# MmcQ-like protein: a nanobody interface, edit by edit

## The target and its site

The target is an MmcQ-like protein, and the sequence here may be only one domain of it. The binder is a nanobody, a single antibody domain that reaches its target through three loops, CDR1, CDR2 and CDR3. Every structure and every outcome on this page was computed, and none has been tested in the laboratory.

Target sequence: MDIEQIRDFYLKLDYVSESFPFDDTVLVFKVGSKMFGYIPLDREEPYICLKCDPDRAIDLRAHYDAIEPAYHMNKAHWNGLHLRRGLPRELVLDLVQHSYDLVWRGLTKKERERLKSTASNP

Starting binder sequence: EVQLVESGGGLVQAGGSLRLSCAASGSDSDPFGSRWYRQAPGKQRELVASINSRGRIKYVDSVKGRFTISRDNAENTLYLQMNSLKPEDTAVYYCWDAVMDDDPVAYWGQGTQVTVSS

The two are predicted to dock like this:
């Protein structure tokens, strides 16, 4: 998969926003106020960072050379994915959904209700 | 919560040197990226130097060859070595630090005054 395909998939998820919080090389995707995806745009090779259940992250890193702890982030919860090193498309999309679901469930009930209310009130 | 405290500013003659420090506290995470900004009276705050998350360093053209940004991760401290100072370097200097986690956020120091007399 390429970065544009993944970005399109992110933006189809509910309550997702895209931003550059620090500079034009740091592309961040949030659900509500919390980040579920990070794309460094200053790499030679396509790379994404996603949140992951810690036990699942350990298993993924053991099975795939293309999956590693995300540098300068909480390594227990964040994986870095090298998109050109043989990862199956379906696995990448599943890991995007997994990250989104983790972050969504981690929001407060009040925040989730706020997001649903705002989206239904155009 | 991250707190940034600058020090090392002061009054210096043109051609002199100063070393600014920025001590970070209140975070268990390594910094994602660090910057020095400055703001002269009546002007907008401008980037002076940066170290990004991959360790790449950049400077604004007016300070290249004179200023050196560095970081001591063991002391959690950012530095700006300023040599060959000019009156136009007179400004309040601010450090800036980024934290990348579930809520990507940047923090600012209070600023330290640098005054370069002719």
């Amino acid at each position: 998969m390429d970065i544009e395909q993944i970005r399109d998939f992110y933006l189809k998820l509910d309550y997702v926003s895209e931003s550059f919080p620090f500079d034009d090389t740091v592309l961040v995707f949030k659900v509500g106020s919390k980040m579920f995806g990070y794309i460094p745009l200053d790499r030679e090779e396509p790379y994404i960072c996603l949140k992951c259940d810690p036990d699942r992250a350990i298993d993924l890193r053991a099975h795939y050379d293309a999956i590693e702890p995300a540098y300068h982030m909480n390594k227990a919860h964040w994986n870095g994915l090298h998109l050109r090193r043989g990862l199956p498309r379906e696995l990448v999309l599943d890991l995007v959904q997994h990250s989104y679901d983790l972050v969504w469930r981690g929001l407060t009930k009040k925040e989730r209700e706020r997001l649903k209310s705002t989206a239904s009130n155009p | 919560e991250v707190q940034l405290v600058e020090s090392g500013g002061g009054l210096v003659q043109a051609g002199g040197s100063l070393r600014l420090s920025c001590a970070a506290s209140g975070s268990d995470s390594d910094p994602f990226g660090s910057r020095w900004y400055r703001q002269a009276p009546g002007k907008q705050r401008e980037l002076v130097a940066s170290i990004n998350s991959r360790g790449r360093i950049k400077y604004v053209d007016s300070v290249k060859g004179r200023f050196t940004i560095s970081r001591d991760n063991a002391e959690n401290t950012l530095y700006l070595q300023m040599n060959s100072l000019k009156p136009e370097d007179t400004a309040v200097y601010y450090c800036w630090d980024a934290v990348m986690d579930d809520d990507p956020v940047a923090y600012w120091g209070q600023g330290t005054q640098v005054t370069v007399s002719s």

Residues are numbered sequentially along each chain, so binder numbers do not follow an antibody scheme.

The site on the target combines a nonpolar patch with a charged rim. P21, F22, V26, V28, M35 and Y38 form the patch. Around it lie the basic residues K30, K34, R43, K51 and K75, the acids D23 and D42, and a polar stretch, H72 to N74, followed further along by W78.

In the starting model, the binder's F32 (CDR1) and its W96, A98, M100, P104 and A106 (CDR3) covered the patch, all of them touching the target's F22. Binder R35 paired with the target's D23, and binder D102 with the target's K51. Each candidate below was built on the current lead, meaning the best design so far.

## CDR2 beside the target's R43

The first candidate carried R54Y. Binder R54 sat in CDR2, packed along the target's R43 despite the like charges. Following R54Y, the complex with the target was predicted to be less stable, so the starting design remained the current lead. Y54 lay against the target's P40, R43 and Y71, and neighbouring N52 and R56 picked up hydrogen bonds to D42, while F32 lost its packing on F22. The contacts don't readily explain the drop, since removing a like-charge clash might have been expected to help.

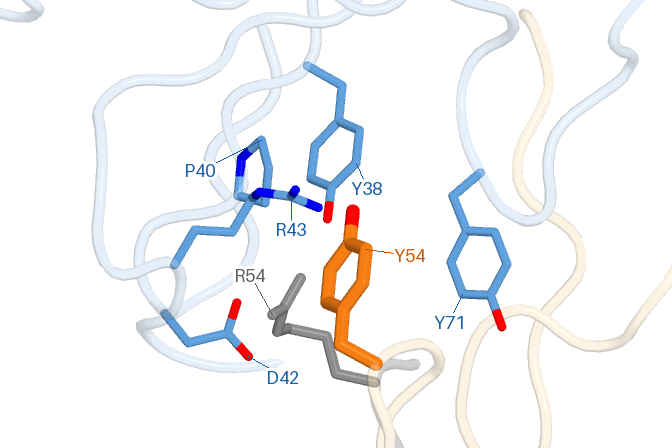
Close-up of R54Y with the target's Y38, P40, D42, R43 and Y71; the old side chain is gray, the new one orange and the target's residues blue. In every panel, a dashed line is a polar contact in that particular model; the text counts only contacts that most of the models share.

## CDR1 and CDR3 around the target's F22

The next candidate paired R35L in CDR1 with P104I in CDR3. The side chain of R35 hydrogen-bonded to the backbone of the target's F22 and formed a salt bridge with D23; P104 packed on P21, F22, V28 and M35. Introduced together, the two edits gave a predicted affinity that was compromised, and the current lead stayed in place. L35 kept only packing on F22, and I104 touched only P21. Leucine cannot replace arginine's charge or hydrogen bond, which probably contributed, though the edits were not separated.

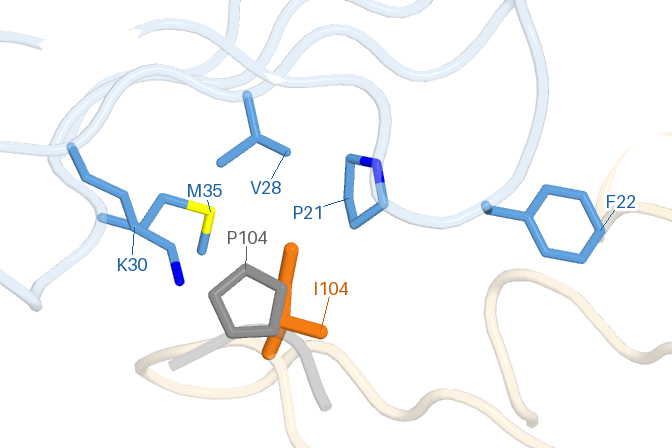
Close-up of P104I with the target's P21, F22, V28, K30 and M35.

Another candidate combined G33M in CDR1 with V99I in CDR3. G33 had no steady contact with the target, and V99 only grazed F22. The predicted affinity of the G33M and V99I variant increased, and both edits were carried forward in a new current lead. M33 came lightly against the target's F22, D23 and V26, while I99 made no steady contact. The larger nonpolar side chain at 33 may have suited the edge of the patch, but such light contacts explain little, and the pair was never split.

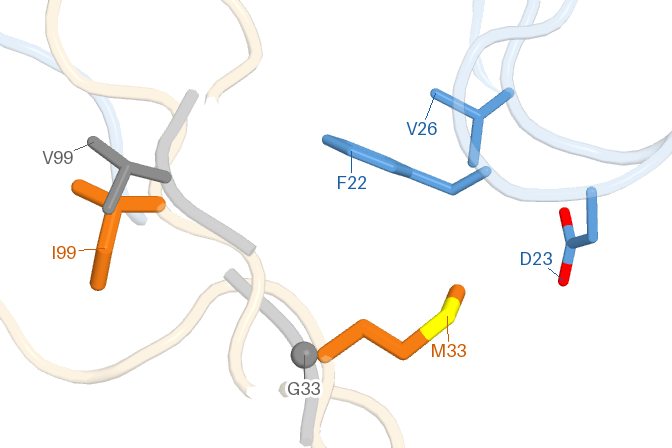
Close-up of G33M and V99I with the target's F22, D23 and V26.

## CDR3 across the face of the site

D103G was tried alone. Binder D103 packed on the target's K34, formed a salt bridge with it, and hydrogen-bonded through its side chain to the backbone of M35. D103G seemed not to matter for binding, as far as the model could predict, and it was not adopted. G103 was left with a glancing contact to M35, and the salt bridges from R54 to D42 and from D102 to K51 disappeared too. The contacts don't show what made up for these losses; perhaps the charge pairs at this rim were worth little.

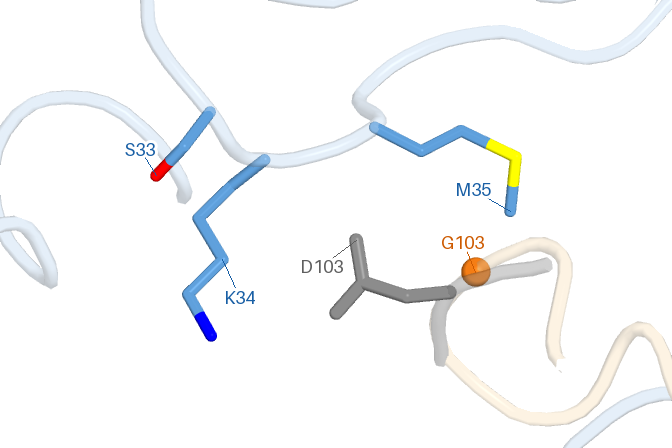
Close-up of D103G with the target's S33, K34 and M35.

A98V came next, at a CDR3 position where alanine packed on the target's F22. I'd call A98V neutral for binding the target, on the prediction alone, and the current lead was unchanged. V98 still packed on F22. Binder D102 gained a backbone-to-backbone hydrogen bond with M35, while F32 lost its contact with F22 and S53 moved off Y71 and H72. Alanine and valine are both small and nonpolar, which fits the even result.

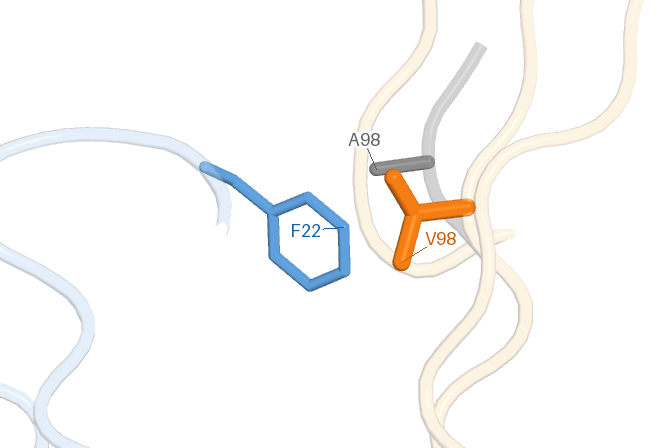
Close-up of A98V with the target's F22.

D30N and M100K were introduced together. In CDR1, D30 packed on the target's H72; in CDR3, M100 packed on M35 and Y38. Following these edits, the complex with the target was predicted to be far less stable, and the current lead stood. The model could not place the variant reliably, so it offers no new contacts to read. A charged lysine is a poor match for the nonpolar surface under M100, a likely part of the trouble, although D30N was not tested separately.

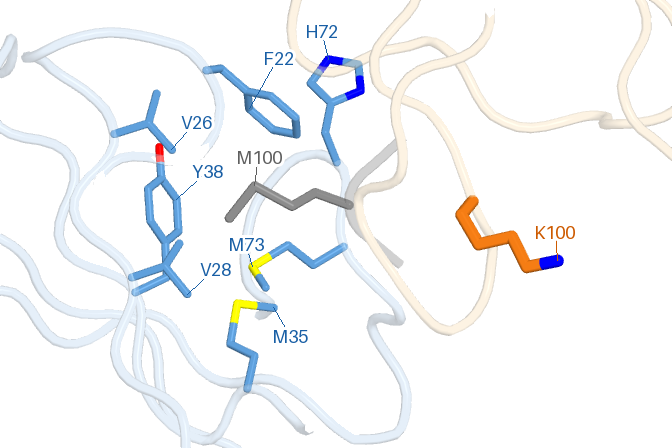
Close-up of M100K, the variant laid onto the earlier design's pose, with the target's F22, V26, V28, M35, Y38, H72 and M73.

D101I addressed the CDR3 residue whose backbone hydrogen-bonded to the backbone of the target's N74 and to W78. Introduced into the binder, D101I gave a predicted affinity that was conserved; the current lead kept its aspartate. I101 held the backbone bond to N74 and packed on that residue, but the bond to W78 was gone, as was the salt bridge between D102 and K51. The surviving backbone bond may be why so different a side chain was tolerated.

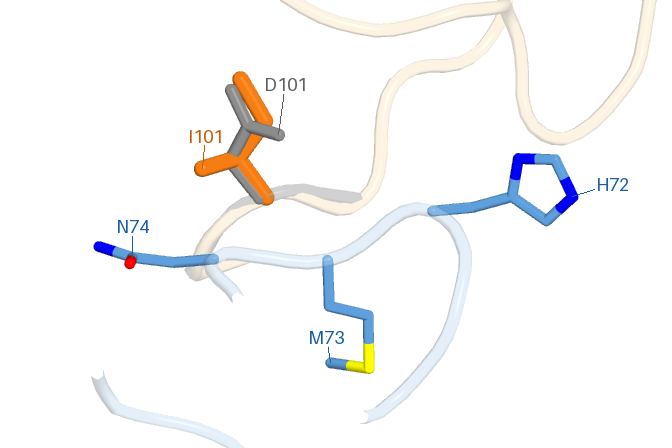
Close-up of D101I with the target's H72, M73 and N74.

D101G was then combined with V105P. D101 made the backbone bonds just described, and V105 barely reached the target's F22. The predicted affinity of the D101G and V105P variant decreased sharply, leaving the current lead as it was. No trustworthy placement emerged for this candidate. Glycine loosens a backbone and proline stiffens it, so the loop may have lost its shape, but the model cannot say which edit mattered more.

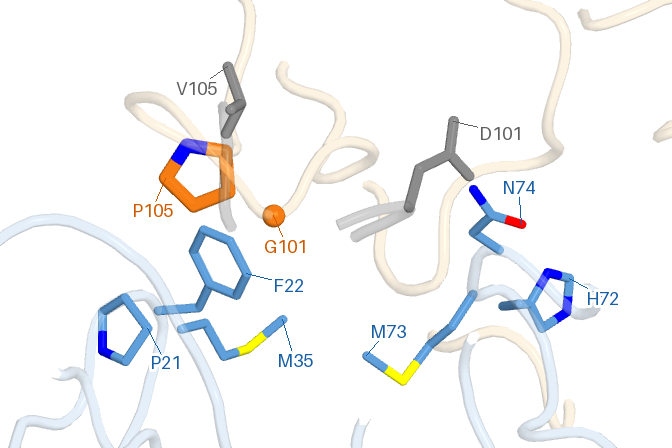
Close-up of D101G and V105P, the variant laid onto the earlier design's pose, with the target's P21, F22, M35, H72, M73 and N74.

The following candidate joined S53R in CDR2 to D103Y in CDR3. S53 packed on the target's Y71 and H72, while D103 had its salt bridge with K34 and its bond to the M35 backbone. Together, S53R and D103Y seemed to hurt binding in the prediction, and neither was kept. R53 packed on H72 alone, and Y103 rested on S33 and K34. Binder R54 lost its salt bridge with D42, and D101 its backbone bond with N74. Since D103G had been predicted neutral, losing the acid is unlikely to be the whole story; the added bulk may have disturbed the neighbours.

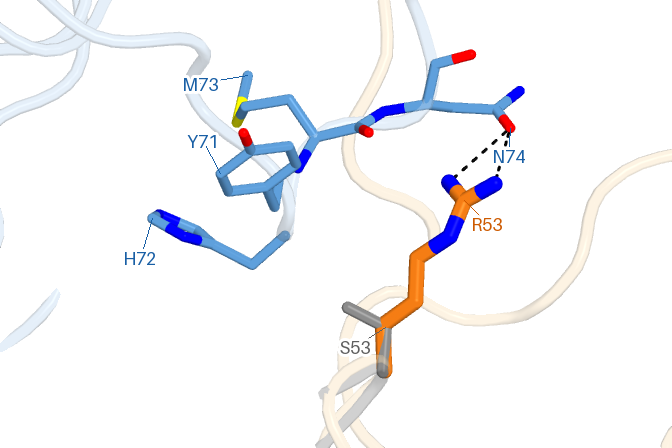
Close-up of S53R, the old binder laid onto the new pose, with the target's Y71, H72, M73 and N74.

D102R and D103T changed adjacent CDR3 residues. D102 formed a salt bridge with the target's K51 and hydrogen bonds to N74 and W78; D103 engaged K34 and the M35 backbone as before. I'd call the D102R and D103T pair a loser for binding the target, going by the prediction, and the current lead remained. R102 kept only a backbone-to-backbone bond with M35, and T103 hydrogen-bonded to the backbone of S33. Putting a positive charge where an acid had faced lysines is a plausible cause, though the pair was not separated.

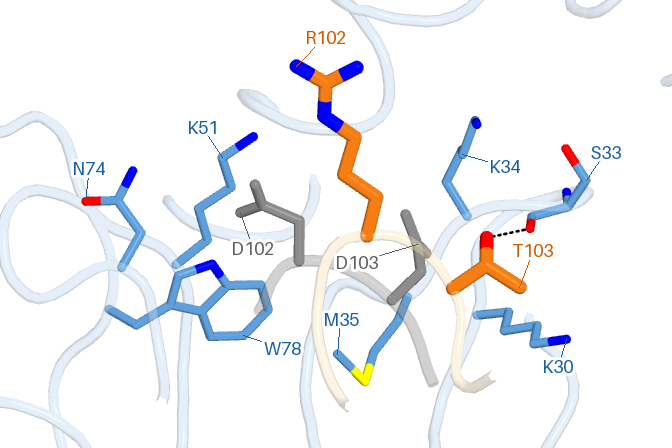
Close-up of D102R and D103T with the target's K30, S33, K34, M35, K51, N74 and W78.

W96K and D103V were also tried as a pair. W96 packed on the target's F22, and D103 held its contacts with K34 and M35. Following these edits, the complex with the target was predicted to be far less stable, and the current lead was retained. Again there was no reliable pose to interpret. Lysine gives up the aromatic surface that tryptophan laid against F22, which probably weighed heavily, but D103V was never tested alone.

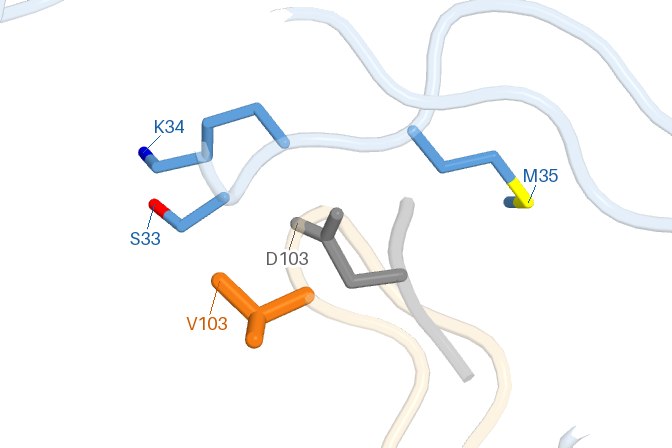
Close-up of D103V with the target's S33, K34 and M35.

## CDR2's N52 and the nonpolar side of CDR3

N52R was a single edit in CDR2, where asparagine hydrogen-bonded to the target's D42. Introduced into the binder, N52R gave a predicted affinity that was conserved, and it was not taken up. R52 formed a salt bridge with D42 and hydrogen bonds to T25 and Y38. Elsewhere, D30 lost its packing on H72, and R35 its bond to the F22 backbone. The new charge pairing with D42 may simply have been offset by those losses.

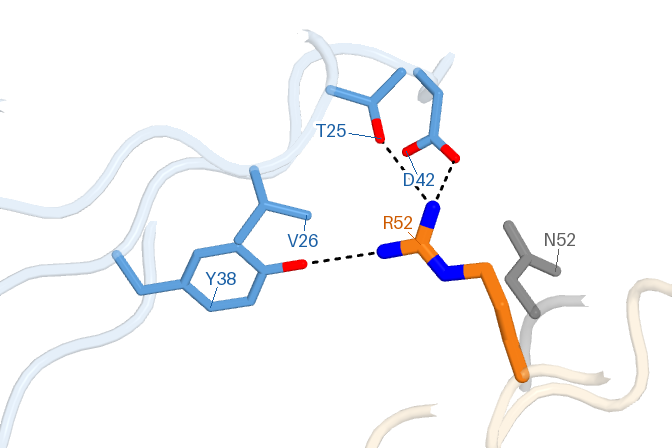
Close-up of N52R with the target's T25, V26, Y38 and D42.

M100L and P104V altered two nonpolar CDR3 residues. M100 packed on the target's M35 and Y38, and P104 on P21, F22, V28, K30 and M35. The predicted affinity of the M100L and P104V variant decreased, so the current lead kept both original residues. L100 touched M35, Y38 and M73, and V104 lost only V28 from its set. With so much packing preserved, the contacts give no clear reason; the fit of the side chains may have suffered in ways they don't capture.

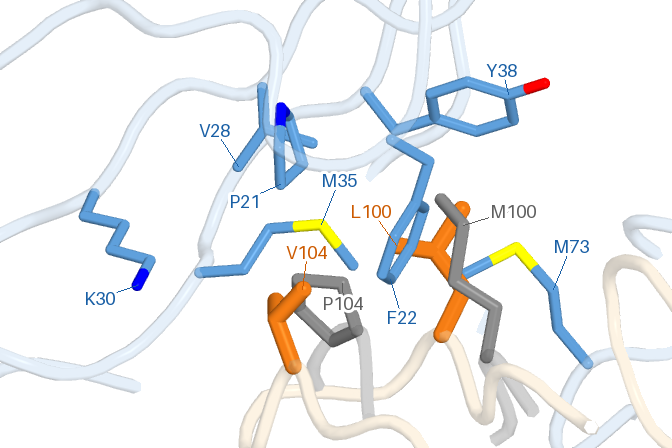
Close-up of M100L and P104V with the target's P21, F22, V28, K30, M35, Y38 and M73.

## The polar turn of CDR3

P31I in CDR1 accompanied D102N in CDR3. P31 only skimmed the target's H72, while D102 had the salt bridge with K51 and the bonds to N74 and W78. Together, P31I and D102N seemed to help binding, by the model's prediction, and both passed into a new current lead. I31 still only skimmed H72. N102 hydrogen-bonded to K51 and made a backbone-to-backbone bond with M35, and D30 gained a salt bridge with K75. Asparagine stays polar without the charge, so the site may not need an acid here, but the share owed to each edit is unknown.

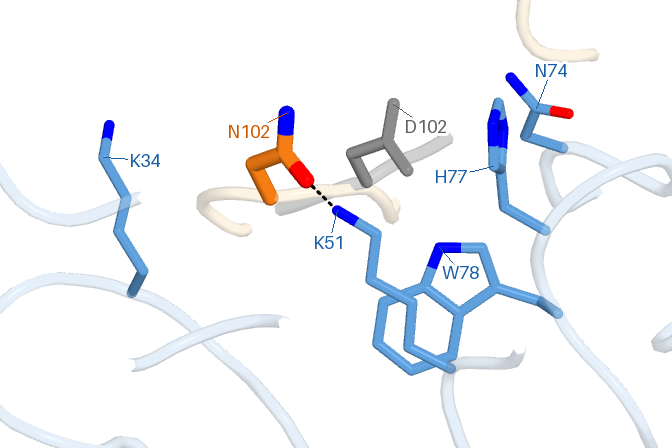
Close-up of D102N with the target's K34, K51, N74, H77 and W78.

D101N was made alone. In this lead, the side chain of D101 hydrogen-bonded to the target's W78. I'd call D101N a winner for binding the target, as a prediction, and it was carried forward. N101 made backbone-to-backbone bonds with H72 and N74, and its side chain bonded to the backbone of N74. N102 now reached W78, and D103 regained its packing and salt bridge with K34. An uncharged polar side chain probably suits this polar stretch better than an acid.

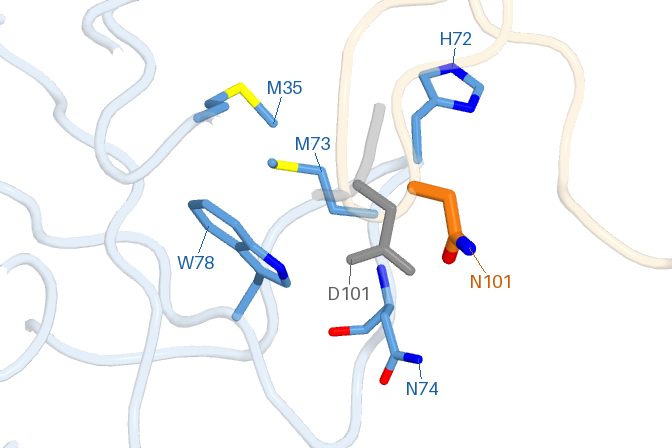
Close-up of D101N with the target's M35, H72, M73, N74 and W78.

## CDR1 against the target's F22 and H72

D30S and R35F were paired in CDR1. D30 packed on the target's H72, and the side chain of R35 hydrogen-bonded to the backbone of F22. Following these edits, the complex with the target was predicted to be much less stable, and the current lead held. S30 scarcely met H72, F35 scarcely met D23, and N101 lost its bonds to H72 and N74. Phenylalanine cannot supply the hydrogen bond that arginine made, a likely factor, though D30S may have contributed.

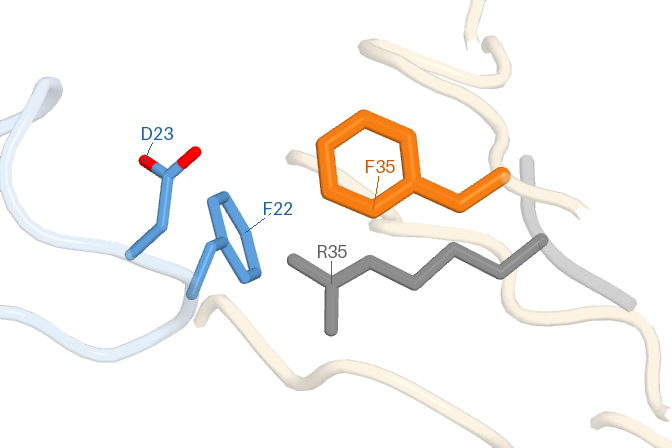
Close-up of R35F with the target's F22 and D23.

F32K was a single edit at the CDR1 phenylalanine that packed on the target's F22, V26, Y38 and H72. Introduced into the binder, F32K gave a predicted affinity that was badly compromised, and it was rejected. The model found no dependable placement for K32. Swapping an aromatic ring for a charged chain in a mostly nonpolar cluster is the likely reason.

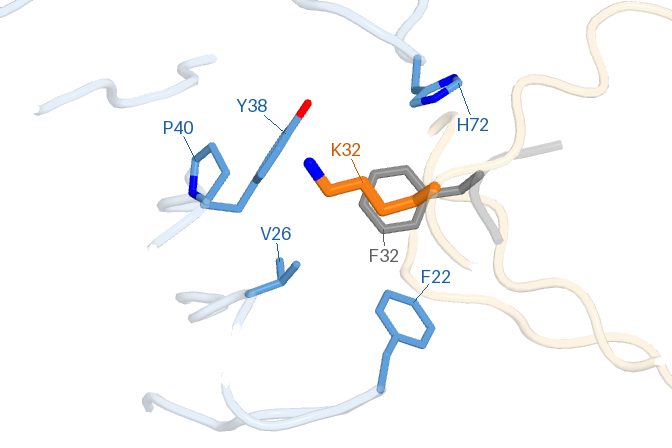
Close-up of F32K with the target's F22, V26, Y38, P40 and H72.

## The resulting design

The overall best was the lead completed by D101N. It carried G33M, V99I, P31I, D102N and D101N, and was predicted to bind far better than the starting design.

Final binder sequence: EVQLVESGGGLVQAGGSLRLSCAASGSDSDIFMSRWYRQAPGKQRELVASINSRGRIKYVDSVKGRFTISRDNAENTLYLQMNSLKPEDTAVYYCWDAIMNNDPVAYWGQGTQVTVSS

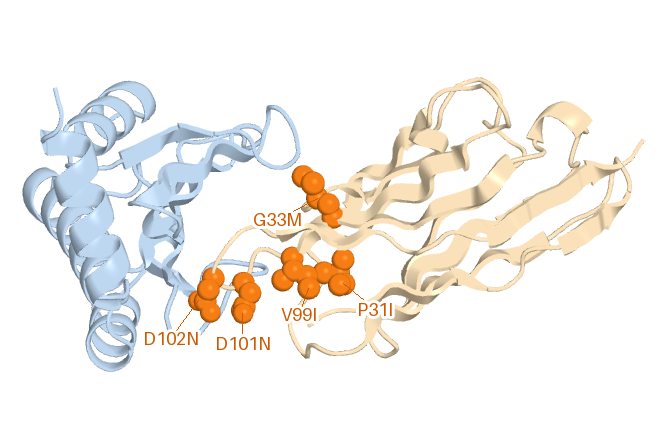
The whole final complex, with the target in pale blue, the binder in pale orange, and the side chains that differ from the start as orange spheres.

## What this target wants from a binder

The predictions favor a nonpolar core set against the target's F22, M35 and Y38. Position 32 has the clearest case for an aromatic, since F32K was tested alone. W96, M100 and P104 look worth keeping, with lysine a poor prospect at 96 or 100, though every edit at these three positions came in a pair. Position 98 accepted either alanine or valine.

At position 35, arginine is favored for its hydrogen bond to the F22 backbone; both nonpolar replacements did worse, each alongside another edit. At 101, asparagine was the best choice tried, and isoleucine was tolerated in an earlier lead. At 102, asparagine appeared in an improved pair and arginine in a poorer one, so a polar, uncharged residue looks safer than a positive one near the target's K51.

Position 103 is less settled. Glycine alone was neutral, while tyrosine, threonine and valine appeared only in pairs that did worse, so aspartate is a reasonable default. In CDR2, R54 is better left alone than changed to tyrosine, and N52 can become arginine without predicted gain or loss. Above all, the predictions advise against placing positive charge on the nonpolar patch, and against disturbing the CDR3 backbone where it meets H72 and N74.